The target was the bacterial bifunctional protein PyrR.

Target sequence: MVENGSRVVMEARDIRSALERLAREIVEQPVDPNGLALVGIHTGGVFLAKRLETLISKKLKHSIPVGTLDITLYRDDWTRLHTQPVVRATNLPFPMDDRDVVLVDDVLYTGRTIRAALDALIDYGRPKRVQVAALVDRGHRELPICGQFIGIELKTRSDEQVNVLLKEKDGVDRVVIEQAAQARKA

Starting minibinder: SRKERFFALFDQFSALLHKEGVNVPGKGFEMVRKKDGPALPIPQSFDKPLSPEAQALLDQMKAVARE

Backbone model:
């Protein structure tokens, strides 16, 4: 049942299955698993990166580093989006030099978040390579940035919002597409 | 600065690739590292051959990254 113009595109089991596949893909690539690290982009990407680490560590039988990255100061579109409820902190508690880093976000859209993340990441270390994982690719790319590990690809309209709900922040695992309120001319 | 000049080229390159419909699949970004500066991201592969104009921008990006 759809209310308020929203529709569910992933339930909890779909998210779990996608993350299992992504973890497998990341492990199966031809890289030294001792050189892997995950870096979650605040806020949804952080929770997804931590879940991915748990799945990857089971496959590798050892842990890999997980870091967090705040990209607010690296955005080129300074808008008033200070709704983050907590002090968001970049935390990279491992030597990053010479690692294969996988950046993790919840939604890949225009590519501008990833562009900002590259800018931010290089202030903190010197990884060998950077790849991108996202639970959802919603299209509408404005930069030539592709996700190497994508949970689901969606065709969306530009006036739709994709919301990734996660138990860690929202109490439920769900991906929802919502139609934005119709803009009224001011 | 070297980082600022690099990202100016990166953004020009990105805009050109977008116009030409070229994507960066596969291996992600190779990070070109210098002893006393940030590692700078060079795309590893492309899903189409680069135009001469795009290749020139990529070569300039690599040159700045290696300064």
């Amino acid at each position: 049942m759809v209310e308020n113009g929203s529709r569910v595109v992933m339930e909890a089991r779909d998210i779990r299955s996608a993350l299992e596949r992504l973890a497998r893909e990341i492990v199966e690539q031809p890289v030294d698993p001792n050189g892997l690290a995950l870096v979650g982009i605040h806020t949804g990407g952080v929770f997804l990166a931590k879940r991915l680490e748990t799945l990857i560590s089971k496959k590798l039988k050892h842990s890999i580093p997980v870091g967090t990255l705040d990209i607010t100061l690296y955005r080129d579109d300074w808008t008033r989006l200070h709704t983050q409820p907590v002090v968001r902190a970049t935390n990279l508690p491992f030597p990053m030099d010479d690692r294969d880093v996988v950046l993790v976000d919840d939604v890949l859209y225009t590519g501008r978040t990833i562009r900002a993340a590259l800018d931010a990441l290089i202030d903190y270390g010197r990884p060998k390579r950077v790849q991108v994982a996202a639970l959802v690719d919603r299209g509408h790319r404005e930069l030539p940035i592709c996700g190497q590990f994508i949970g689901i690809e969606l065709k969306t309209r530009s006036d739709e919002q994709v919301n990734v709900l996660l138990k860690e922040k929202d109490g439920v695992d769900r991906v929802v597409i919502e139609q934005a309120a119709q803009a009224r001319k001011a | 600065s070297r980082k600022e000049r690099f990202f100016a080229l990166f953004d020009q390159f990105s805009a050109l690739l977008h116009k030409e419909g070229v994507n960066v699949p596969g291996k992600g970004f190779e990070m070109v590292r210098k002893k006393d500066g940030p590692a700078l991201p060079i795309p590893q592969s492309f899903d189409k051959p680069l135009s001469p104009e795009a290749q020139a921008l990529l070569d300039q990006m690599k040159a700045v990254a290696r300064e």

Nothing here was measured; every structure and outcome is a computed prediction.

## Variant 1: F7W and D11H

In the binder's first helix, F7 lay against target R115, D119 and I122, while D11 formed a salt bridge with R115. The double variant underperformed the starting design in predicted binding, so the start remained the incumbent.

W7 touched target R115 and L118, and H11 touched L143. Neighbouring contacts shifted, and binder K3 lost its hydrogen bond to target D119. Losing the salt bridge probably hurt, though its effect could not be separated from that of the larger ring.

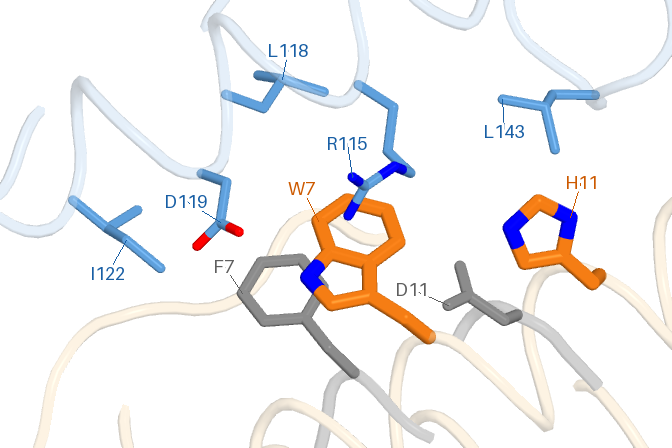
F7W and D11H, with old side chains in gray, new ones in orange, and target R115, L118, D119, I122 and L143 in blue. Each close-up shows one of several predicted models, with close polar atoms joined by dashes; the text goes by what most predictions agree on, which may be fewer bonds.

## Variant 2: F29L

F29, in the binder's first strand, rested on target L118 and made a backbone hydrogen bond with V130. F29L left the design an equally good binder in the prediction and was not kept. L29 had no consistent contact with the target, so the contacts did not explain the tie, but the aromatic ring appeared dispensable.

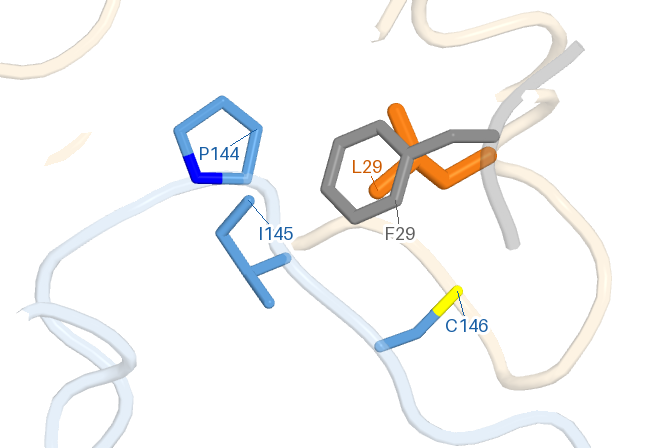
F29L, with the old binder overlaid on the new pose near target P144, I145 and C146.

## Variant 3: H18V

Binder H18, in the first helix, touched target E142. H18V appeared neutral for computed binding, and the incumbent stayed. V18 touched both E142 and L143, suggesting that a small nonpolar side chain could sit against this target loop about as well as histidine.

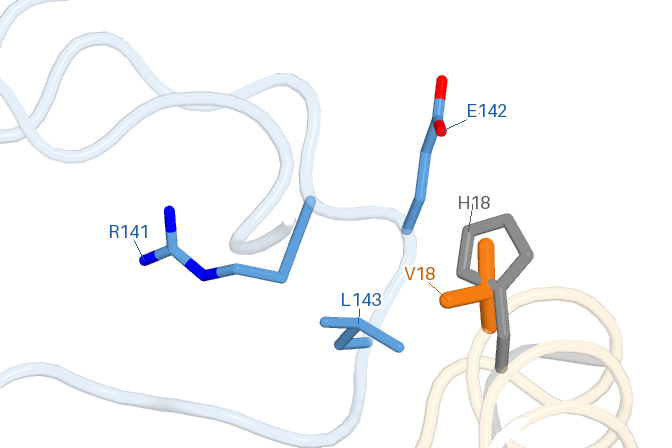
H18V beside target R141, E142 and L143.

## Variant 4: M31W

M31, in the binder's first strand, lay along target P127, K128, R129 and V130, with its backbone hydrogen-bonded to that of K128. Once M31W was made, the predicted interaction was undermined, and the mutation was dropped.

W31 touched target L118, R129 and V130. The bond to K128 disappeared, as did the backbone bonds from binder F29 to target V130 and binder K34 to target R126. A rigid indole probably could not fit where flexible methionine had let the two backbones meet.

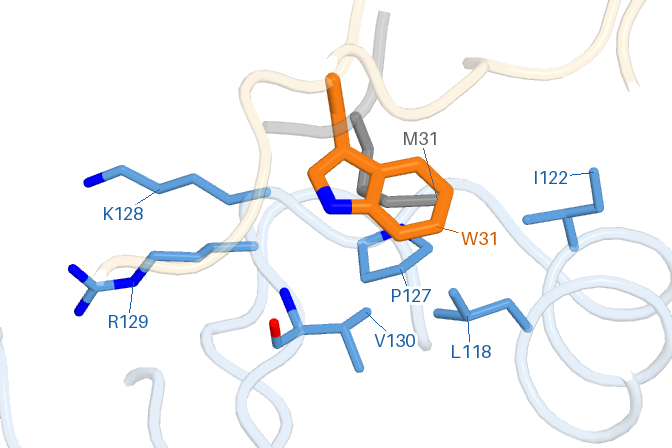
M31W among target L118, I122 and P127 through V130.

## Variant 5: S14Q and A39K

Binder S14, in the first helix, touched target P144, and binder loop residue A39 touched target R126. The variant was predicted to bind less strongly than the incumbent and was set aside. Its placement was too uncertain to assign contacts. Lysine may have been crowded or repelled by R126, but the longer polar side chain at position 14 could also have contributed.

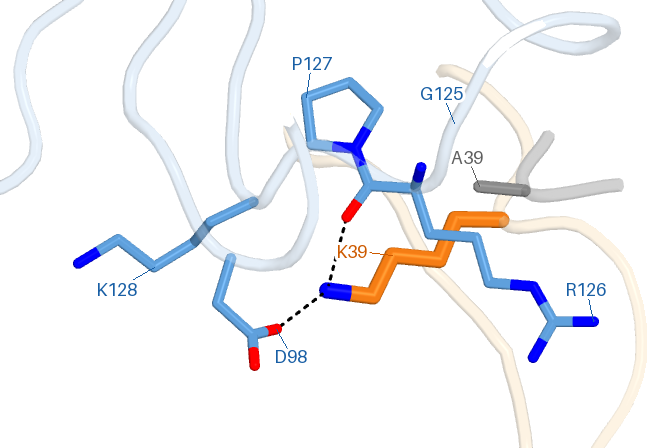
A39K near target D98 and G125 through K128.

## Variant 6: K27Q and M31R

Binder loop residue K27 only grazed target R129 and Q131, whereas M31 lay against target P127 through V130. The variant's predicted binding fell far short of the incumbent's, and neither mutation was kept. No reliable arrangement of the complex emerged. Arginine would bring bulk and positive charge beside target K128 and R129, a plausible penalty, although K27Q was not tested separately.

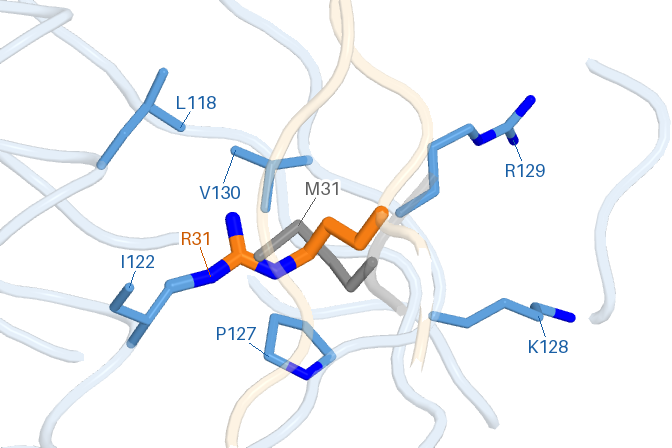
M31R with target L118, I122 and P127 through V130.

## Variant 7: A39L

The methyl group of binder A39 sat against target R126. A39L left the design a weaker predicted binder, so alanine stayed. The leucine's contacts could not be established. Since both this variant and the one containing A39K fared worse, limited room was a simpler explanation than charge alone.

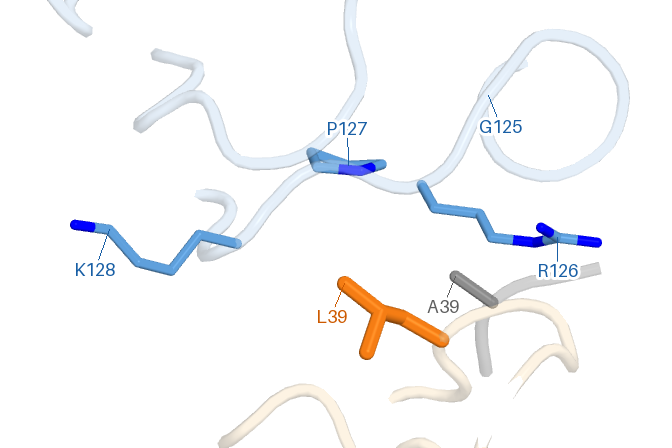
A39L beside target G125, R126, P127 and K128.

## Variant 8: K3Y

K3, early in the binder's first helix, formed salt bridges with target D119 and D123, hydrogen-bonded to the D119 backbone and touched I122. K3Y appeared to compromise modelled binding and was discarded. The binding geometry was uncertain, but uncharged tyrosine cannot form those salt bridges, and this acidic patch of the target helix probably favored a positive partner.

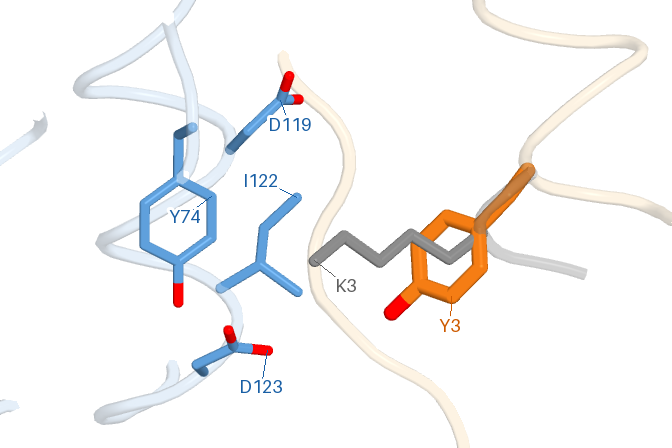
K3Y near target Y74, D119, I122 and D123.

## Variant 9: D36N

Binder loop residue D36 made only glancing contact with target R126. With D36N in place, the predicted interaction was preserved at about the incumbent's level, and the mutation was not adopted. N36 likewise just brushed R126, suggesting that the negative charge had contributed little despite the nearby arginine.

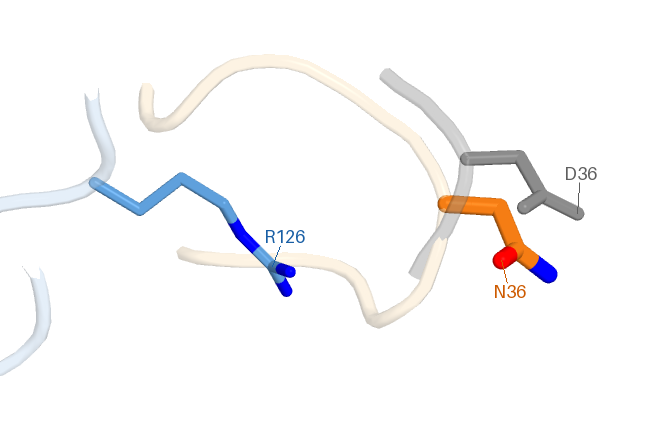
D36N beside target R126.

## Variant 10: D11K

Binder D11 supplied the first helix's salt bridge to target R115. The D11K variant was predicted to bind far less strongly than the incumbent, so aspartate stayed. Although the model could not place the binder reliably, reversing the charge probably turned attraction into repulsion. That would fit the smaller setback of the variant containing D11H, which introduced a largely neutral side chain.

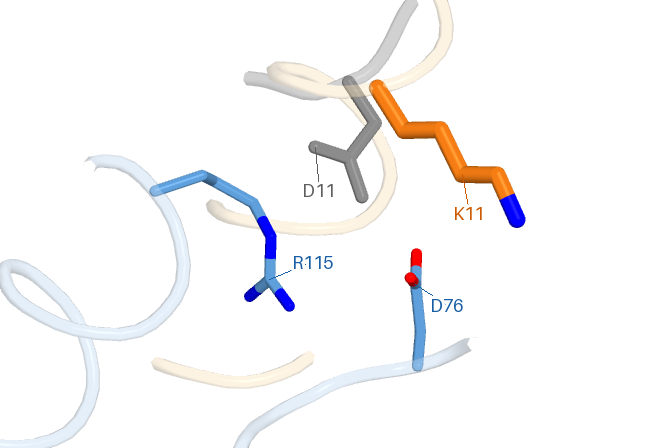
D11K near target D76 and R115.

## Variant 11: K35W

K35, in a binder loop, hydrogen-bonded through its backbone to target R126. The K35W variant greatly underperformed the incumbent in predicted binding and was dropped. It gave no dependable structure of the complex, and the original backbone contact did not explain such sensitivity to the side chain. Tryptophan may have altered the loop's shape or collided with the target.

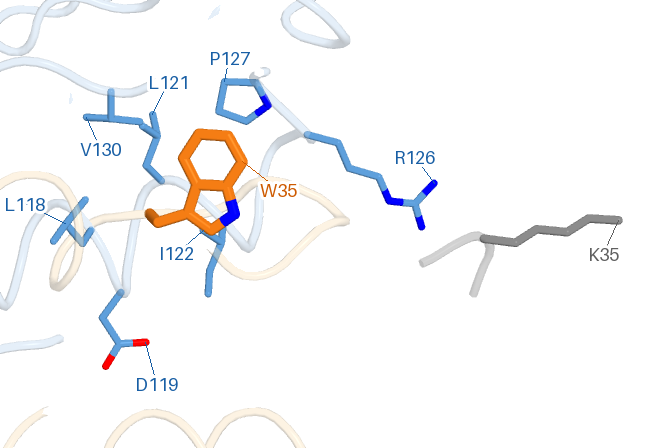
K35W overlaid on the earlier design's pose, near target L118, I122, R126 and P127.

## Variant 12: F10Q and G37E

Binder F10, in the first helix, lay against target R115, while binder loop residue G37 skimmed target R126. Together the mutations left a much weaker predicted binder, and the incumbent stood. The new contacts were unresolved. Glutamine removed an aromatic surface from beside R115, and glutamate may have strained a loop that relied on glycine's flexibility; either could have been responsible.

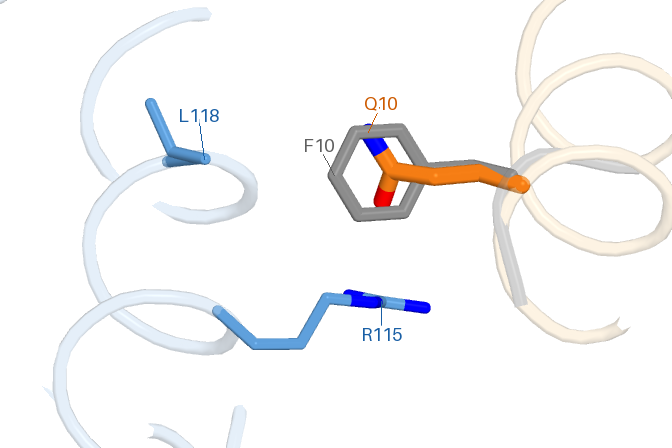
F10Q overlaid on the earlier design's pose, with target R115 and L118.

## Variant 13: F29Y and R33E

Binder F29 touched target L118 and paired with the V130 backbone. Binder loop residue R33 lay against target R126 and formed a salt bridge with D98. The two mutations appeared to compromise computed binding and were not retained. The complex was poorly defined, leaving two plausible causes: glutamate repelling D98, or the tyrosine hydroxyl fitting badly in nonpolar surroundings.

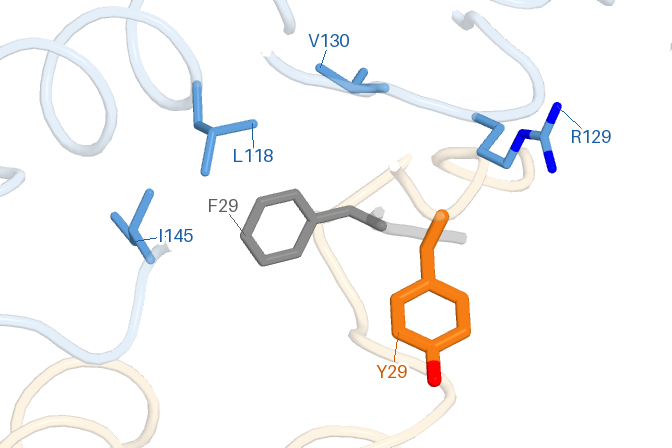
F29Y overlaid on the earlier design's pose, with target L118, R129, V130 and I145.

## Variant 14: S14F and F29L

Binder S14 touched only P144 of the target, and binder F29 contacted target L118 and V130. Once both mutations were made, the predicted interaction was strengthened, and this variant became the incumbent.

F14 spread across target L143, P144 and I145, while L29 kept the contacts of F29. Binder H18 gained a hydrogen bond to the target R141 backbone. Binder V24 traded packing against target P144 for backbone bonds with P144 and C146, and binder P41 lost contact with target L118.

Because F29L alone had been neutral, S14F probably drove the gain, though the two may have cooperated. A phenyl ring could cover this nonpolar stretch of loop much more fully than serine or glutamine.

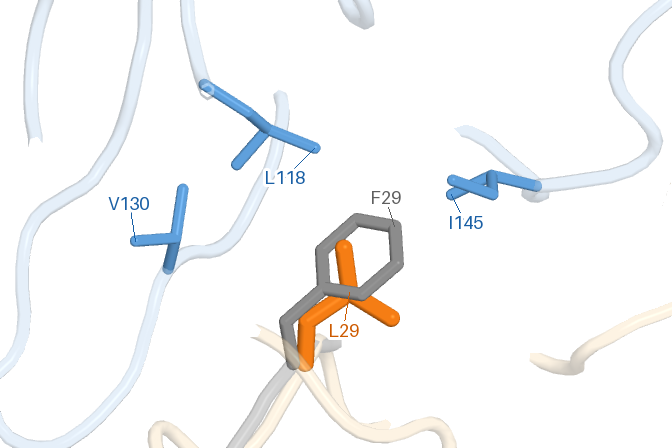
F29L among target L118, V130 and I145.

## Variant 15: P25E

P25, in the loop before the binder's first strand, made marginal contact with target C146. The P25E variant was predicted to bind far more strongly than the incumbent and replaced it, carrying S14F and F29L forward.

E25 also only grazed C146, and binder V24 lost its backbone bond to that residue, so these contacts did not explain the gain. Removing proline's constraint may have let the loop settle better, or the negative charge may have suited the target's nearby basic residues.

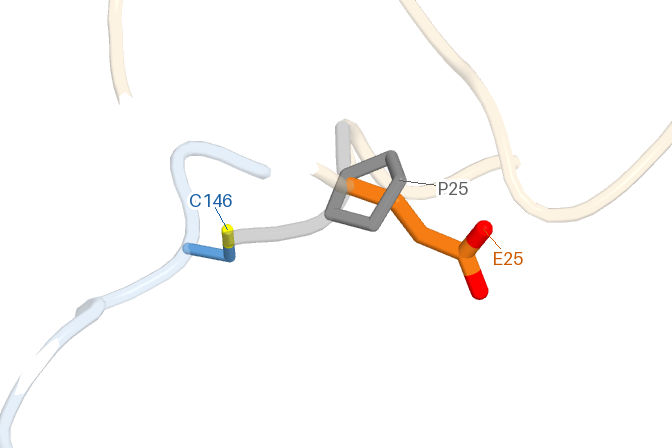
P25E beside target C146.

## Variant 16: H18K and K27Y

In the incumbent, binder H18 touched target E142 and hydrogen-bonded to the R141 backbone. The backbone of binder K27 now bonded to target R129 and Q131. The double variant's predicted binding trailed the incumbent's by a wide margin, and both mutations were dropped. No trustworthy placement was found. Lysine may have been unfavorable beside R141, or tyrosine may have disturbed the binder loop, but neither mutation was tested alone.

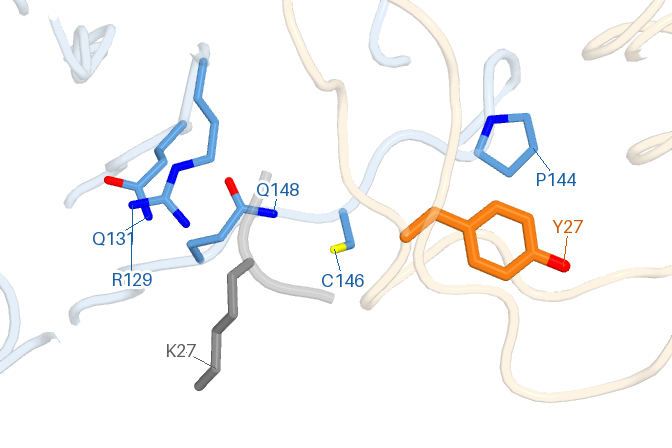
K27Y overlaid on the earlier design's pose, with target R129, Q131, P144, C146 and Q148.

## The best design and what PyrR favored

Variant 15, carrying S14F, P25E and F29L, was the best overall, with a confidently modelled interface and far better predicted binding than the start.

Final sequence: SRKERFFALFDQFFALLHKEGVNVEGKGLEMVRKKDGPALPIPQSFDKPLSPEAQALLDQMKAVARE

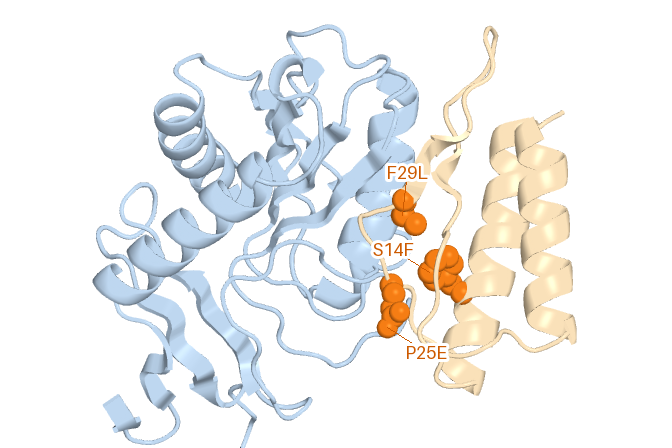
The final complex, with the target in pale blue, the binder in pale orange and the side chains of F14, E25 and L29 as orange spheres.

Along the binder's first helix, the predictions favored complementary charges flanking aromatic packing: positive K3 at target D119 and D123, negative D11 at target R115, and F7 and F10 against that same target helix. They also favored a large hydrophobic residue at binder position 14, covering target L143 through I145.

In the binder's first strand, they favored backbone pairing with target K128 and V130, supported by leucine or phenylalanine at 29 and flexible methionine at 31. In the binder's loops, glutamate was preferred to proline at 25 and small alanine to leucine at 39. Positive R33 met target D98, while the backbones of binder K34 and K35 held target R126. H18V and D36N were tolerated in the starting design.

The predictions argued against removing the charge at binder position 3, reversing it at 11, or adding bulk at 31, 35 or 39. Changes at 7, 10, 27, 33 and 37 were tried only in pairs that fared worse, so they warranted caution without being individually ruled out.